The target is a glycosyltransferase family 2 protein from Neisseria gonorrhoeae: MQPLVSVLICAYNVEKYFAQSLATVVNQTWRNLDILIVDDGSTDGTLAIAKDFQKRDSRIKILAQAQNSGLIPSLNIGLDELAKSGGGGYIARTDADDIAAPGWIEKIVGEMEKDRSIIEMGAWREILSE

The starting antibody Fv, with VH and VL each numbered sequentially, is: VH: QVQLVQSGAEVKKPGSSVKVSCKASGYTFIYYFMHWVRQAPGQGLEWIGYIDPLDGDTEYNQKFKDKATITADESTNTAYMELSSLRSEDTAVYYCARFSTNSAYWGQGTLVTVSS VL: DIQMTQSPSTLSASVGDRVTITCSASSSIDDLHWYQQKPGKAPKLLIYTTDNLASGVPARFSGSGSGTEFTLTISSLQPDDFATYYCHQDQGESWTFGQGTKVEVK

Folding the sequences together gives this model.
């Protein structure tokens, strides 16, 4: 049994890279994922790409904003939504134009479980980065 | 907390239509698909379809494509399912449901009885 | 569409018994979910993503499987566990449930 990892992705006008990037998150060896996409008011095909993936993968949720507000507000919107689901599991963050190695989540969770002096389980877990 | 509250039981005659409502609260309505599932008396669960309240996009089980019409009103956080040309075989409890990776929330169910 | 076939359809058991329910998919799927339903109630999520317990589900429930064959196990049946169980897949464009397995008092 794998702990849940919530992957937070903030996206704004990344249509050229996003399908490739999101595919690397969907195809992680760590299967127990919740994938939260905050679309920060994109004006290109970014949101359509997110919706296409969502139709094929029920782990994906999309928080679409009416207008661009920037990376930090987008991160806070995503973190607030994750907080409503209660404690437990990890939060991992990746950029909408990054390519993640297939074992990225597995490796990060493995390291976090070894060094528990830094991280509390549950709602207070550290945001992981690629 | 997430709640899905459905409209009350209906008794209908063959050939008529019915519209079942599902009012959502406790979460941001447009962030999640709303699904409809039916269960005929003594039978299993059948998926009917979903709507994305964000843009009104729908997907249907092929069996129900000419039977059900799913809509949503984001101003009232309410999803609807209309069943047309009702037959006795459409007698069932109809549920709305919101699915996530690690959770599922169901309405209380709406019994639709079709009898002459 | 991916068809889900459960067995058995009905299972008679006593408190304390180990109960095993299987679900077969007509084609390979990545993950499967399990629901419990009691009469007059909506279904309740038990197991998501093949082997993960939903919140508040007792540890006597477990799930396993891959490809086309999946299993729900109750290690020691309790009075609260007499119910109907459904498997569920959401991978294709059409979501499907198994036919259900009723677990009843012997």
């Amino acid at each position: 049994m794998q702990p849940l990892v919530s992957v937070l992705i903030c996206a704004y006008n990344v249509e050229k890279y996003f399908a490739q990037s999101l595919a690397t998150v969907v195809n992680q060896t760590w299967r127990n994922l919740d994938i939260l996409i905050v679309d920060d008011g994109s004006t290109d095909g970014t949101l359509a790409i997110a919706k296409d993936f969502q139709k094929r993968d029920s782990r994906i949720k999309i928080l679409a904003q009416a207008q661009n507000s920037g990376l930090i507000p987008s991160l806070n919107i995503g973190l607030d939504e994750l907080a409503k689901s209660g404690g437990g599991g990890y939060i991992a963050r990746t950029d909408a134009d990054d390519i993640a190695a297939p074992g990225w989540i597995e490796k990060i969770v493995g390291e976090m479980e070894k060094d528990r002096s830094i991280i509390e389980m549950g709602a207070w877990r550290e945001i992981l980065s690629e | 907390q997430v709640q899905l509250v459905q409209s009350g039981a209906e008794v209908k005659k063959p050939g008529s239509s019915v519209k079942v409502s599902c009012k959502a609260s406790g979460y941001t309505f447009i962030y999640y698909f709303m699904h409809w599932v039916r269960q005929a008396p003594g039978q299993g669960l059948e998926w009917i379809g979903y709507i994305d309240p964000l843009d009104g996009d729908t997907e249907y089980n092929q069996k129900f494509k000419d039977k059900a019409t799913i809509t949503a009103d984001e101003s009232t956080n309410t999803a609807y399912m209309e069943l047309s040309s009702l037959r006795s075989e459409d007698t069932a409890v109809y549920y709305c449901a919101r699915f996530s990776t690690n959770s599922a929330y169901w309405g209380q169910g709406t019994l639709v009885t079709v009898s002459s | 569409d991916i068809q889900m076939t459960q067995s058995p359809s009905t299972l008679s058991a006593s408190v304390g018994d180990r109960v095993t329910i299987t679900c077969s998919a007509s084609s390979s799927i990545d993950d499967l979910h399990w629901y419990q339903q009691k009469p007059g109630k909506a279904p309740k999520l038990l197991i998501y993503t093949t082997d993960n317990l939903a919140s508040g589900v007792p540890a006597r429930f477990s799930g396993s499987g891959s490809g086309t064959e999946f299993t729900l196990t109750i290690s020691s049946l309790q009075p609260d566990d007499f119910a109907t169980y459904y498997c569920h897949q959401d991978q294709g464009e059409s979501w499907t449930f198994g036919q259900g397995t009723k677990v009843e008092v012997k």

Every structure and effect on binding described here is a computed prediction, presumably a reasonable guess, and none has been measured.

What is the binding outcome of L to F at position 54 of VH? A large predicted reduction, so the starting design stays. VH L54, in CDR-H2, rests against target A64, and the variant has no reliable placement on the target. A rigid aromatic ring may be too bulky for a spot that accommodates leucine.

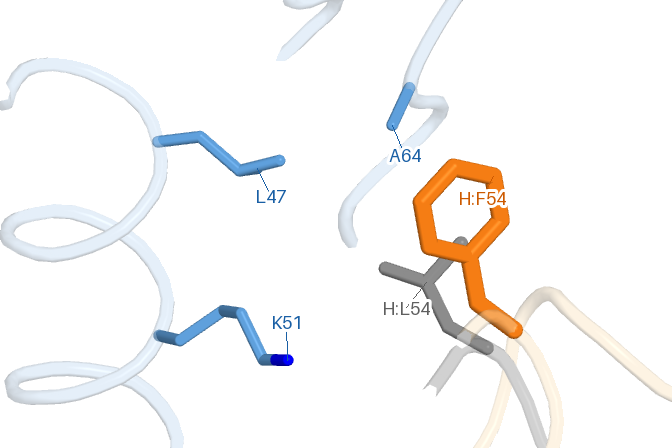
L to F at VH position 54, with the old side chain gray, the new one orange, and target L47, K51 and A64 blue. Dashes in these pictures mark polar contacts in a single prediction; the text goes by what most predictions agree on, which may be fewer bonds.

Could N to H at position 52 of VL strengthen binding? No, it is predicted to weaken it, and the edit is dropped. VL N52, in CDR-L2, hydrogen-bonds to target N32. Histidine can also form hydrogen bonds, but its ring may not match the amide's geometry. The variant's position is too uncertain to confirm this.

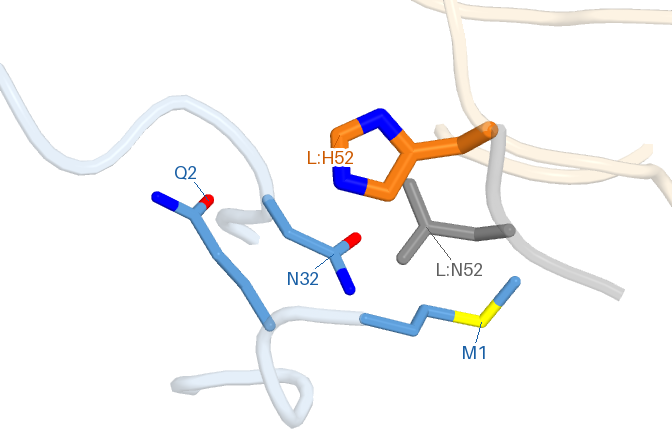
N to H at VL position 52, with target M1, Q2 and N32.

What do Y to R at position 32 and F to H at position 33, both in VH, do to affinity? They lower predicted affinity, and neither is kept. In CDR-H1, VH Y32 lies against target K61 and hydrogen-bonds to target E81, while VH F33 meets target Q54. The variant does not dock convincingly. More polar side chains may pack less well here, though either edit could be responsible.

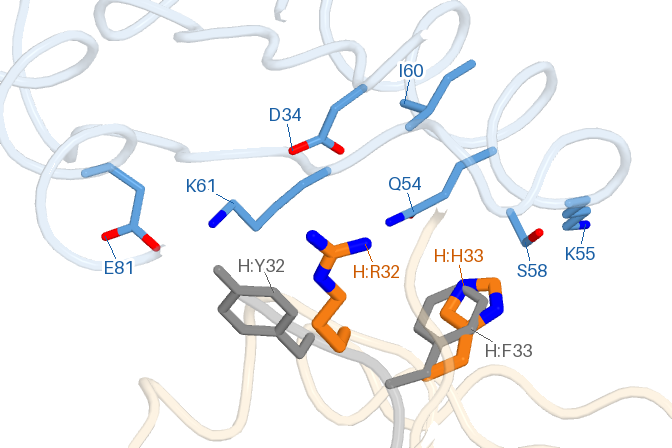
Y to R at VH position 32 and F to H at VH position 33, with target residues including Q54, K55, K61 and E81.

How does binding respond to F to S at position 33 of VH with D to Y at position 31 of VL? It is predicted to fall sharply, and both edits are discarded. Serine lacks the ring that meets target Q54, and tyrosine lacks the charge with which VL D31, in CDR-L1, forms a salt bridge to target R31. Either loss could matter, and no dependable complex emerges.

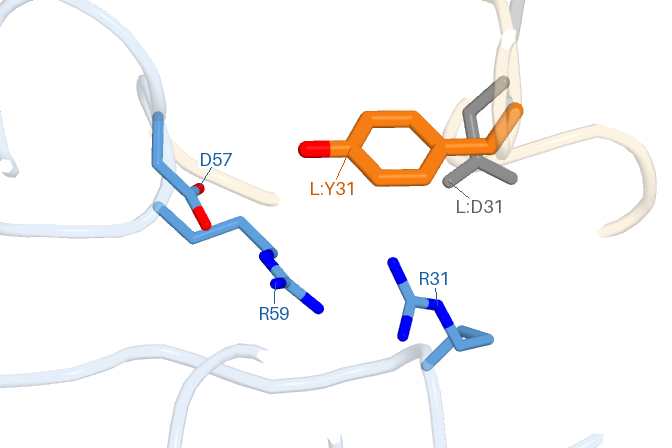
D to Y at VL position 31, with target R31, D57 and R59.

Could D to R at position 30 of VL boost binding? Yes, predicted binding improves, and this variant becomes the best design so far. VL D30, in CDR-L1, touches target R31 and forms a salt bridge with it. Arginine pairs with target D57 instead, despite the like charge of target R59 nearby. Elsewhere, VH F33 gains packing with target K55, and VH T101 with target L33 and R59, while VH Y32 loses its hydrogen bond to target E81 and VH L54 leaves target A64. The new charge pair and packing plausibly outweigh the losses.

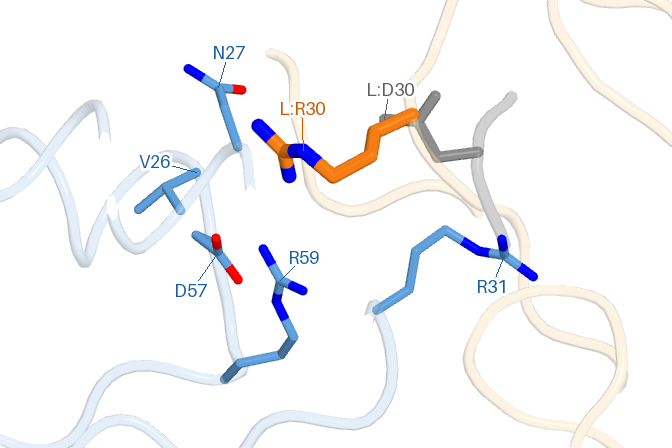
D to R at VL position 30, with target residues including R31, D57 and R59.

What happens to affinity with T to L at position 101 of VH and D to I at position 90 of VL? Computed affinity drops steeply, so neither edit stays. VH T101, in CDR-H3, hydrogen-bonds to the backbone of target L33 and sits against target L33 and R59. VL D90, in CDR-L3, hydrogen-bonds to target S58. The variant cannot be placed reliably, perhaps because hydrocarbon side chains cannot supply those bonds, but each edit's share is unknown.

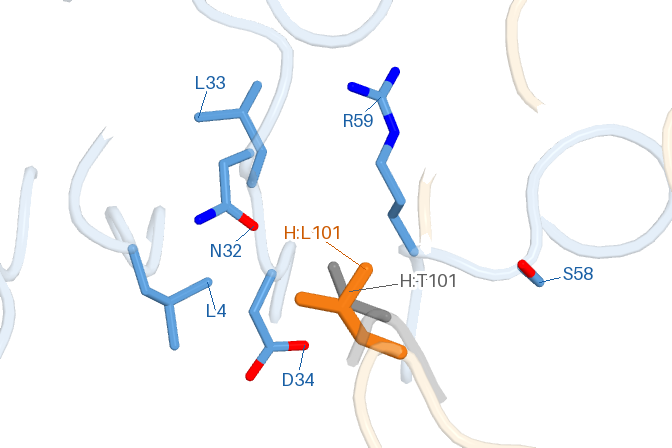
T to L at VH position 101, with target residues including L33, D34 and R59.

What is the outcome of Y to K at position 31 of VH? A large loss of predicted binding, and tyrosine stays. VH Y31, in CDR-H1, lies across target L63 and E81. Lysine could in principle pair with that glutamate, yet no clear binding arrangement emerges, suggesting that the ring's broad surface is more useful here than a positive charge.

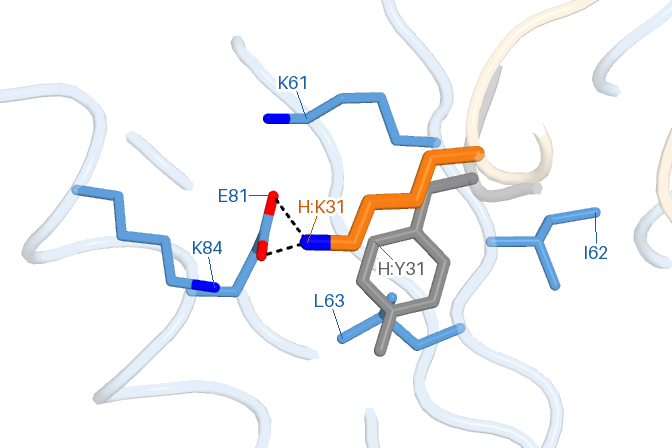
Y to K at VH position 31, with target residues including L63, E81 and K84.

Could D to P at position 31 of VL tighten binding? No, modelled binding is much weaker, and the edit is set aside. Proline cannot keep the salt bridge from VL D31 to target R31, and it may also distort CDR-L1. The variant's contacts are uncertain, but both replacements tried here remove the negative charge, consistent with a useful bridge.

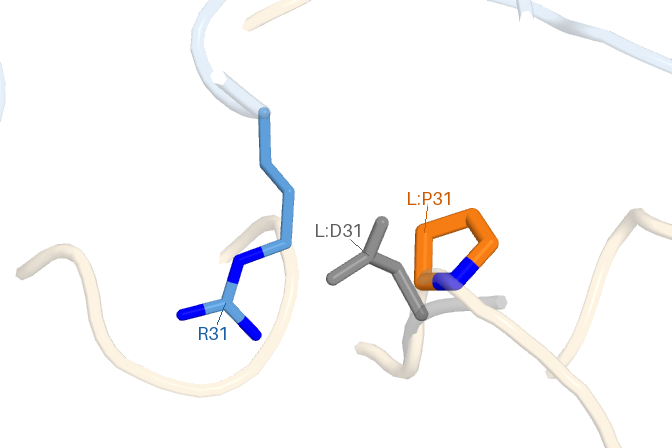
D to P at VL position 31, with target R31.

What does D to Q at position 52 of VH do to affinity? It greatly lowers predicted affinity and is not kept. VH D52, in CDR-H2, forms a salt bridge with target K51. Glutamine is both neutral and longer, and with no trustworthy structure for the complex, either difference could be the cause.

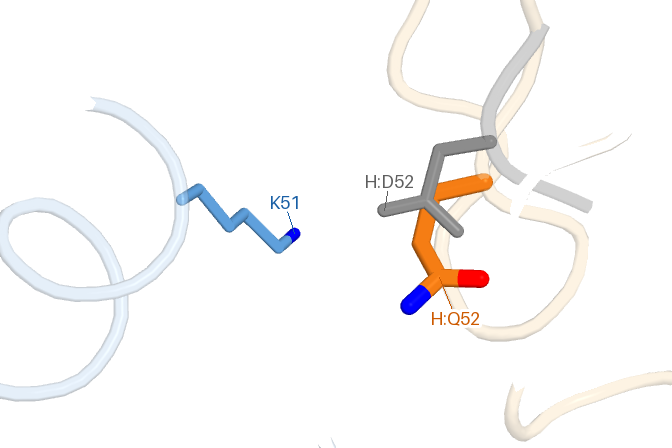
D to Q at VH position 52, with target K51.

What is the binding outcome of S to R at position 103 of VH with E to Y at position 93 of VL? A predicted improvement, and both edits join the best design so far. In CDR-H3, neither serine nor arginine at VH position 103 holds a steady target contact at this stage. In CDR-L3, VL E93 has none either, whereas VL Y93 lies against target D52, K55 and R56 and hydrogen-bonds to target D52 and R56. A ring with a hydroxyl suits such a patch of charged side chains, making tyrosine the likelier contributor, though the pair does not isolate it.

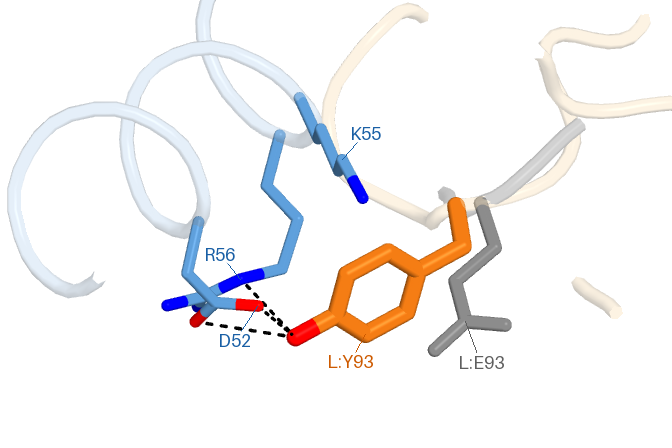
E to Y at VL position 93, with target D52, K55 and R56.

Could F to D at position 33 of VH with Q to S at position 91 of VL improve binding? No, binding is expected to weaken, and both are dropped. VH F33 leans on target Q54 and K55, while aspartate finds no lasting partner. VL position 91, in CDR-L3, only grazes target R56 with either residue. VH N102 gains contact with target L4, but VL D31 loses packing with target R31 and VL Y93 its hydrogen bond to target R56. The missing ring is a plausible but unproven cause.

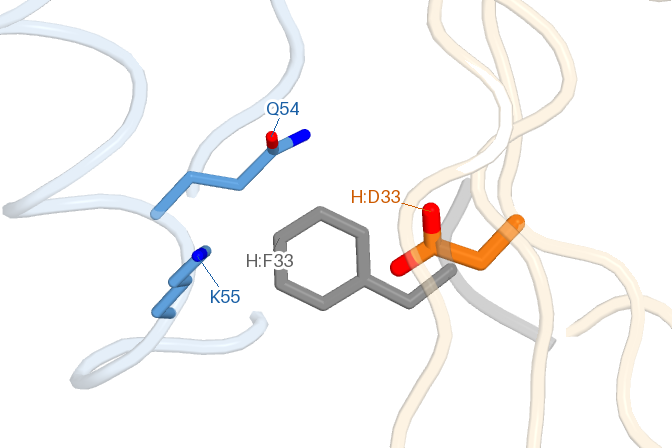
F to D at VH position 33, with target Q54 and K55.

What does Y to Q at position 93 of VL do to affinity? It lowers computed affinity, so tyrosine remains. The contacts with target D52, K55 and R56 shrink to a faint touch on target R56, although VH Y31 gains packing with target K61. Because VH R103 is unchanged, this variant supports a contribution from the tyrosine itself.

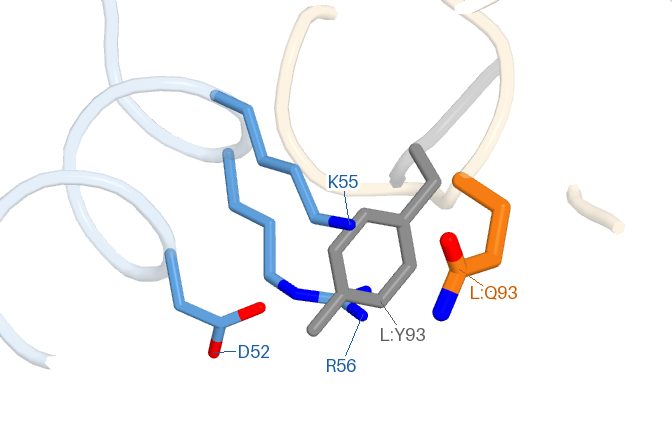
Y to Q at VL position 93, with target D52, K55 and R56.

How does binding fare with R to H at position 30 of VL? It is predicted to decline, and arginine stays. Histidine settles against target R31 but gives up the salt bridge to target D57, and VL D31 loses its packing with target R31. Shorter and mostly neutral, histidine avoids the like charge near target R59, but the bridge seems to be worth more.

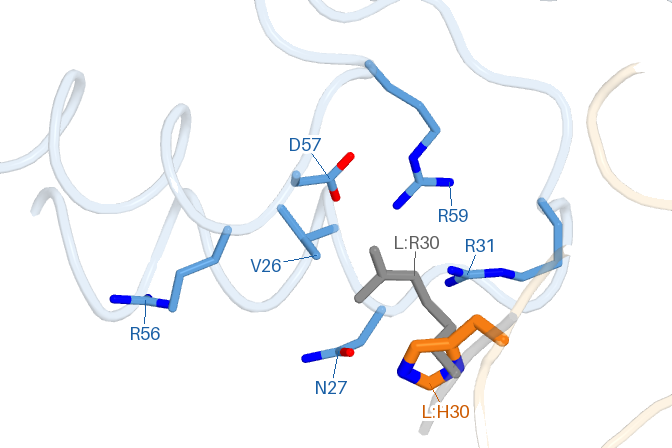
R to H at VL position 30, with target residues including R31, D57 and R59.

Could D to E at position 52 of VH boost binding? No, predicted binding falls a long way, and the edit is discarded. Glutamate keeps the salt bridge to target K51 and adds packing against it, so the contacts do not explain the result. Glutamate and glutamine are both one carbon longer than aspartate, which suggests that length matters here.

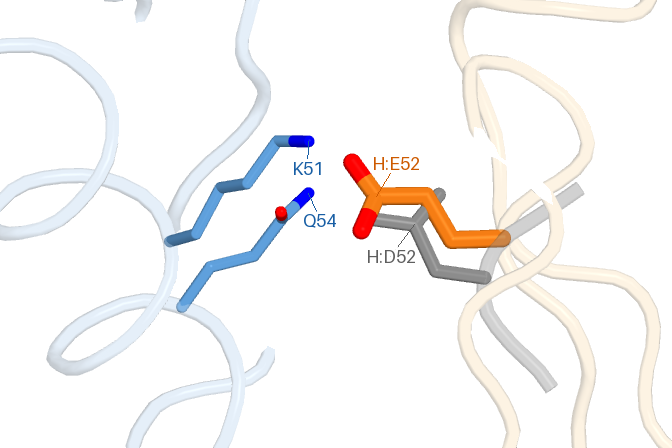
D to E at VH position 52, with target K51 and Q54.

What does S to T at position 100 of VH do to affinity? It greatly raises predicted affinity, making this the best design so far. This CDR-H3 residue only brushes the target, at S58 before the edit and K61 after. Elsewhere, VH Y31 gains a hydrogen bond to target Q65, VH Y32 packs against target E81, and VH L54 returns to target A64. VL T49 and W95 lose packing with target R31 and S58 respectively, and VL Y93 loses its hydrogen bond to target R56. Threonine's branched side chain may act indirectly, steadying the loop and seating VH better.

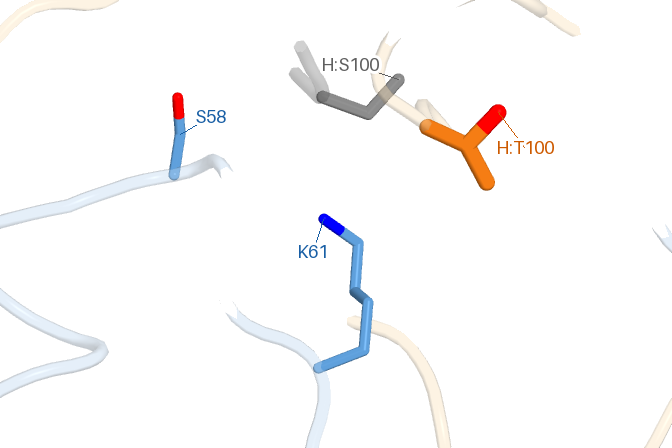
S to T at VH position 100, with target S58 and K61.

What is the outcome of T to I at position 100 of VH with N to K at position 52 of VL? A large reduction in modelled binding, so neither is carried forward. VH T100 skims target K61, while VL N52 touches target M1 and hydrogen-bonds to target N32. Isoleucine removes a hydroxyl and adds bulk, and lysine replaces a short amide with a long, charged chain. Either might explain why the variant has no well-defined position on the target.

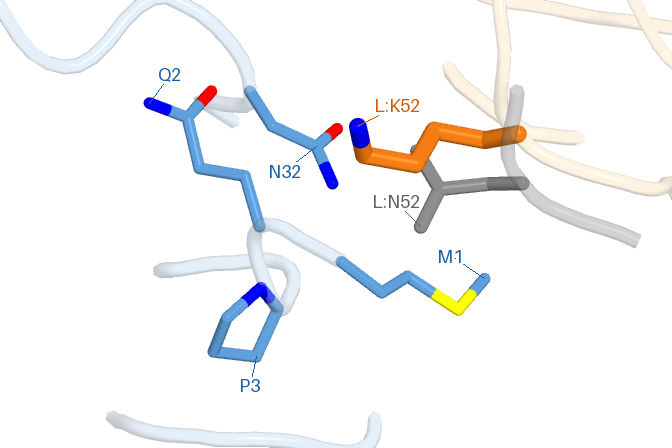
N to K at VL position 52, with target M1, Q2, P3 and N32.

Could Y to F at position 32 of VH with Y to L at position 93 of VL strengthen binding? No, it is predicted to be far weaker, and both tyrosines stay. VH F32 still meets target K61 but loses the packing and hydrogen bond with target E81, while VL L93 keeps contact with target K55 and R56. VH Y31, L54 and N102 lose contacts with target Q65, A64 and L4 respectively, as VL T49 and D51 pick up target R31. The missing hydroxyl at VH position 32 may loosen that side of the interface, but the leucine could also contribute.

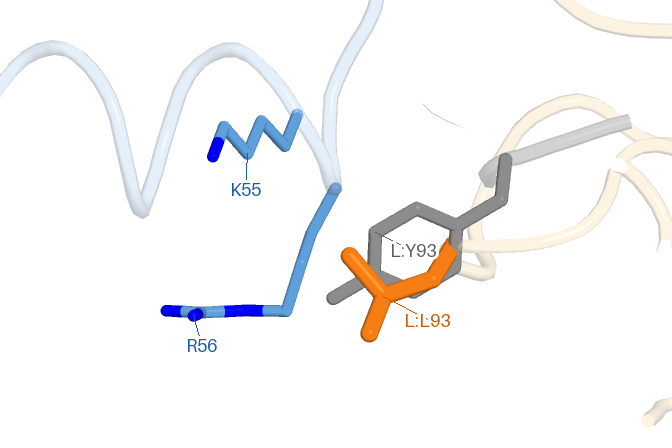
Y to L at VL position 93, with target K55 and R56.

The best design overall is predicted to bind far better than the start, with a confidently modelled interface. In VH it carries S to T at position 100 and S to R at position 103, and in VL, D to R at position 30 and E to Y at position 93.

Its sequence is: VH: QVQLVQSGAEVKKPGSSVKVSCKASGYTFIYYFMHWVRQAPGQGLEWIGYIDPLDGDTEYNQKFKDKATITADESTNTAYMELSSLRSEDTAVYYCARFTTNRAYWGQGTLVTVSS VL: DIQMTQSPSTLSASVGDRVTITCSASSSIRDLHWYQQKPGKAPKLLIYTTDNLASGVPARFSGSGSGTEFTLTISSLQPDDFATYYCHQDQGYSWTFGQGTKVEVK

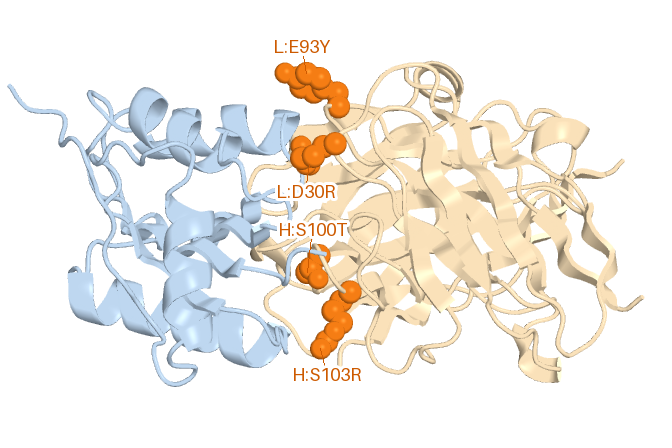
The whole final complex, with the target pale blue, the binder pale orange and the side chains that differ from the start as orange spheres.

Against this target, the predictions favor aromatic packing combined with well-placed charges. The rings are VH Y31 against target L63 and E81, VH Y32 against target K61 and E81, VH F33 against target Q54, and VL Y93 against target K55 and R56. Aspartates meet the basic residues: VH D52 and D55 pair with target K51, VH D57 with target K55, and VL D31 with target R31, although VH D55 and D57 are untested. VL position 30 does best with arginine, which reaches target D57.

The predictions also favor leucine at VH position 54, threonine at VH position 100, and small hydrogen-bonding side chains at VH T101, VL N52 and VL D90. VH R103 bonds to the backbone of target G86 in the final model. Its value, like that of VH Y32, F33 and T101 and VL D90, is tested only in paired edits. The predictions argue against removing the rings, neutralizing the bridging aspartates, or trading small polar contacts for hydrocarbon. They also disfavor larger side chains at VH positions 52 and 54, even when charge or hydrophobic character is preserved.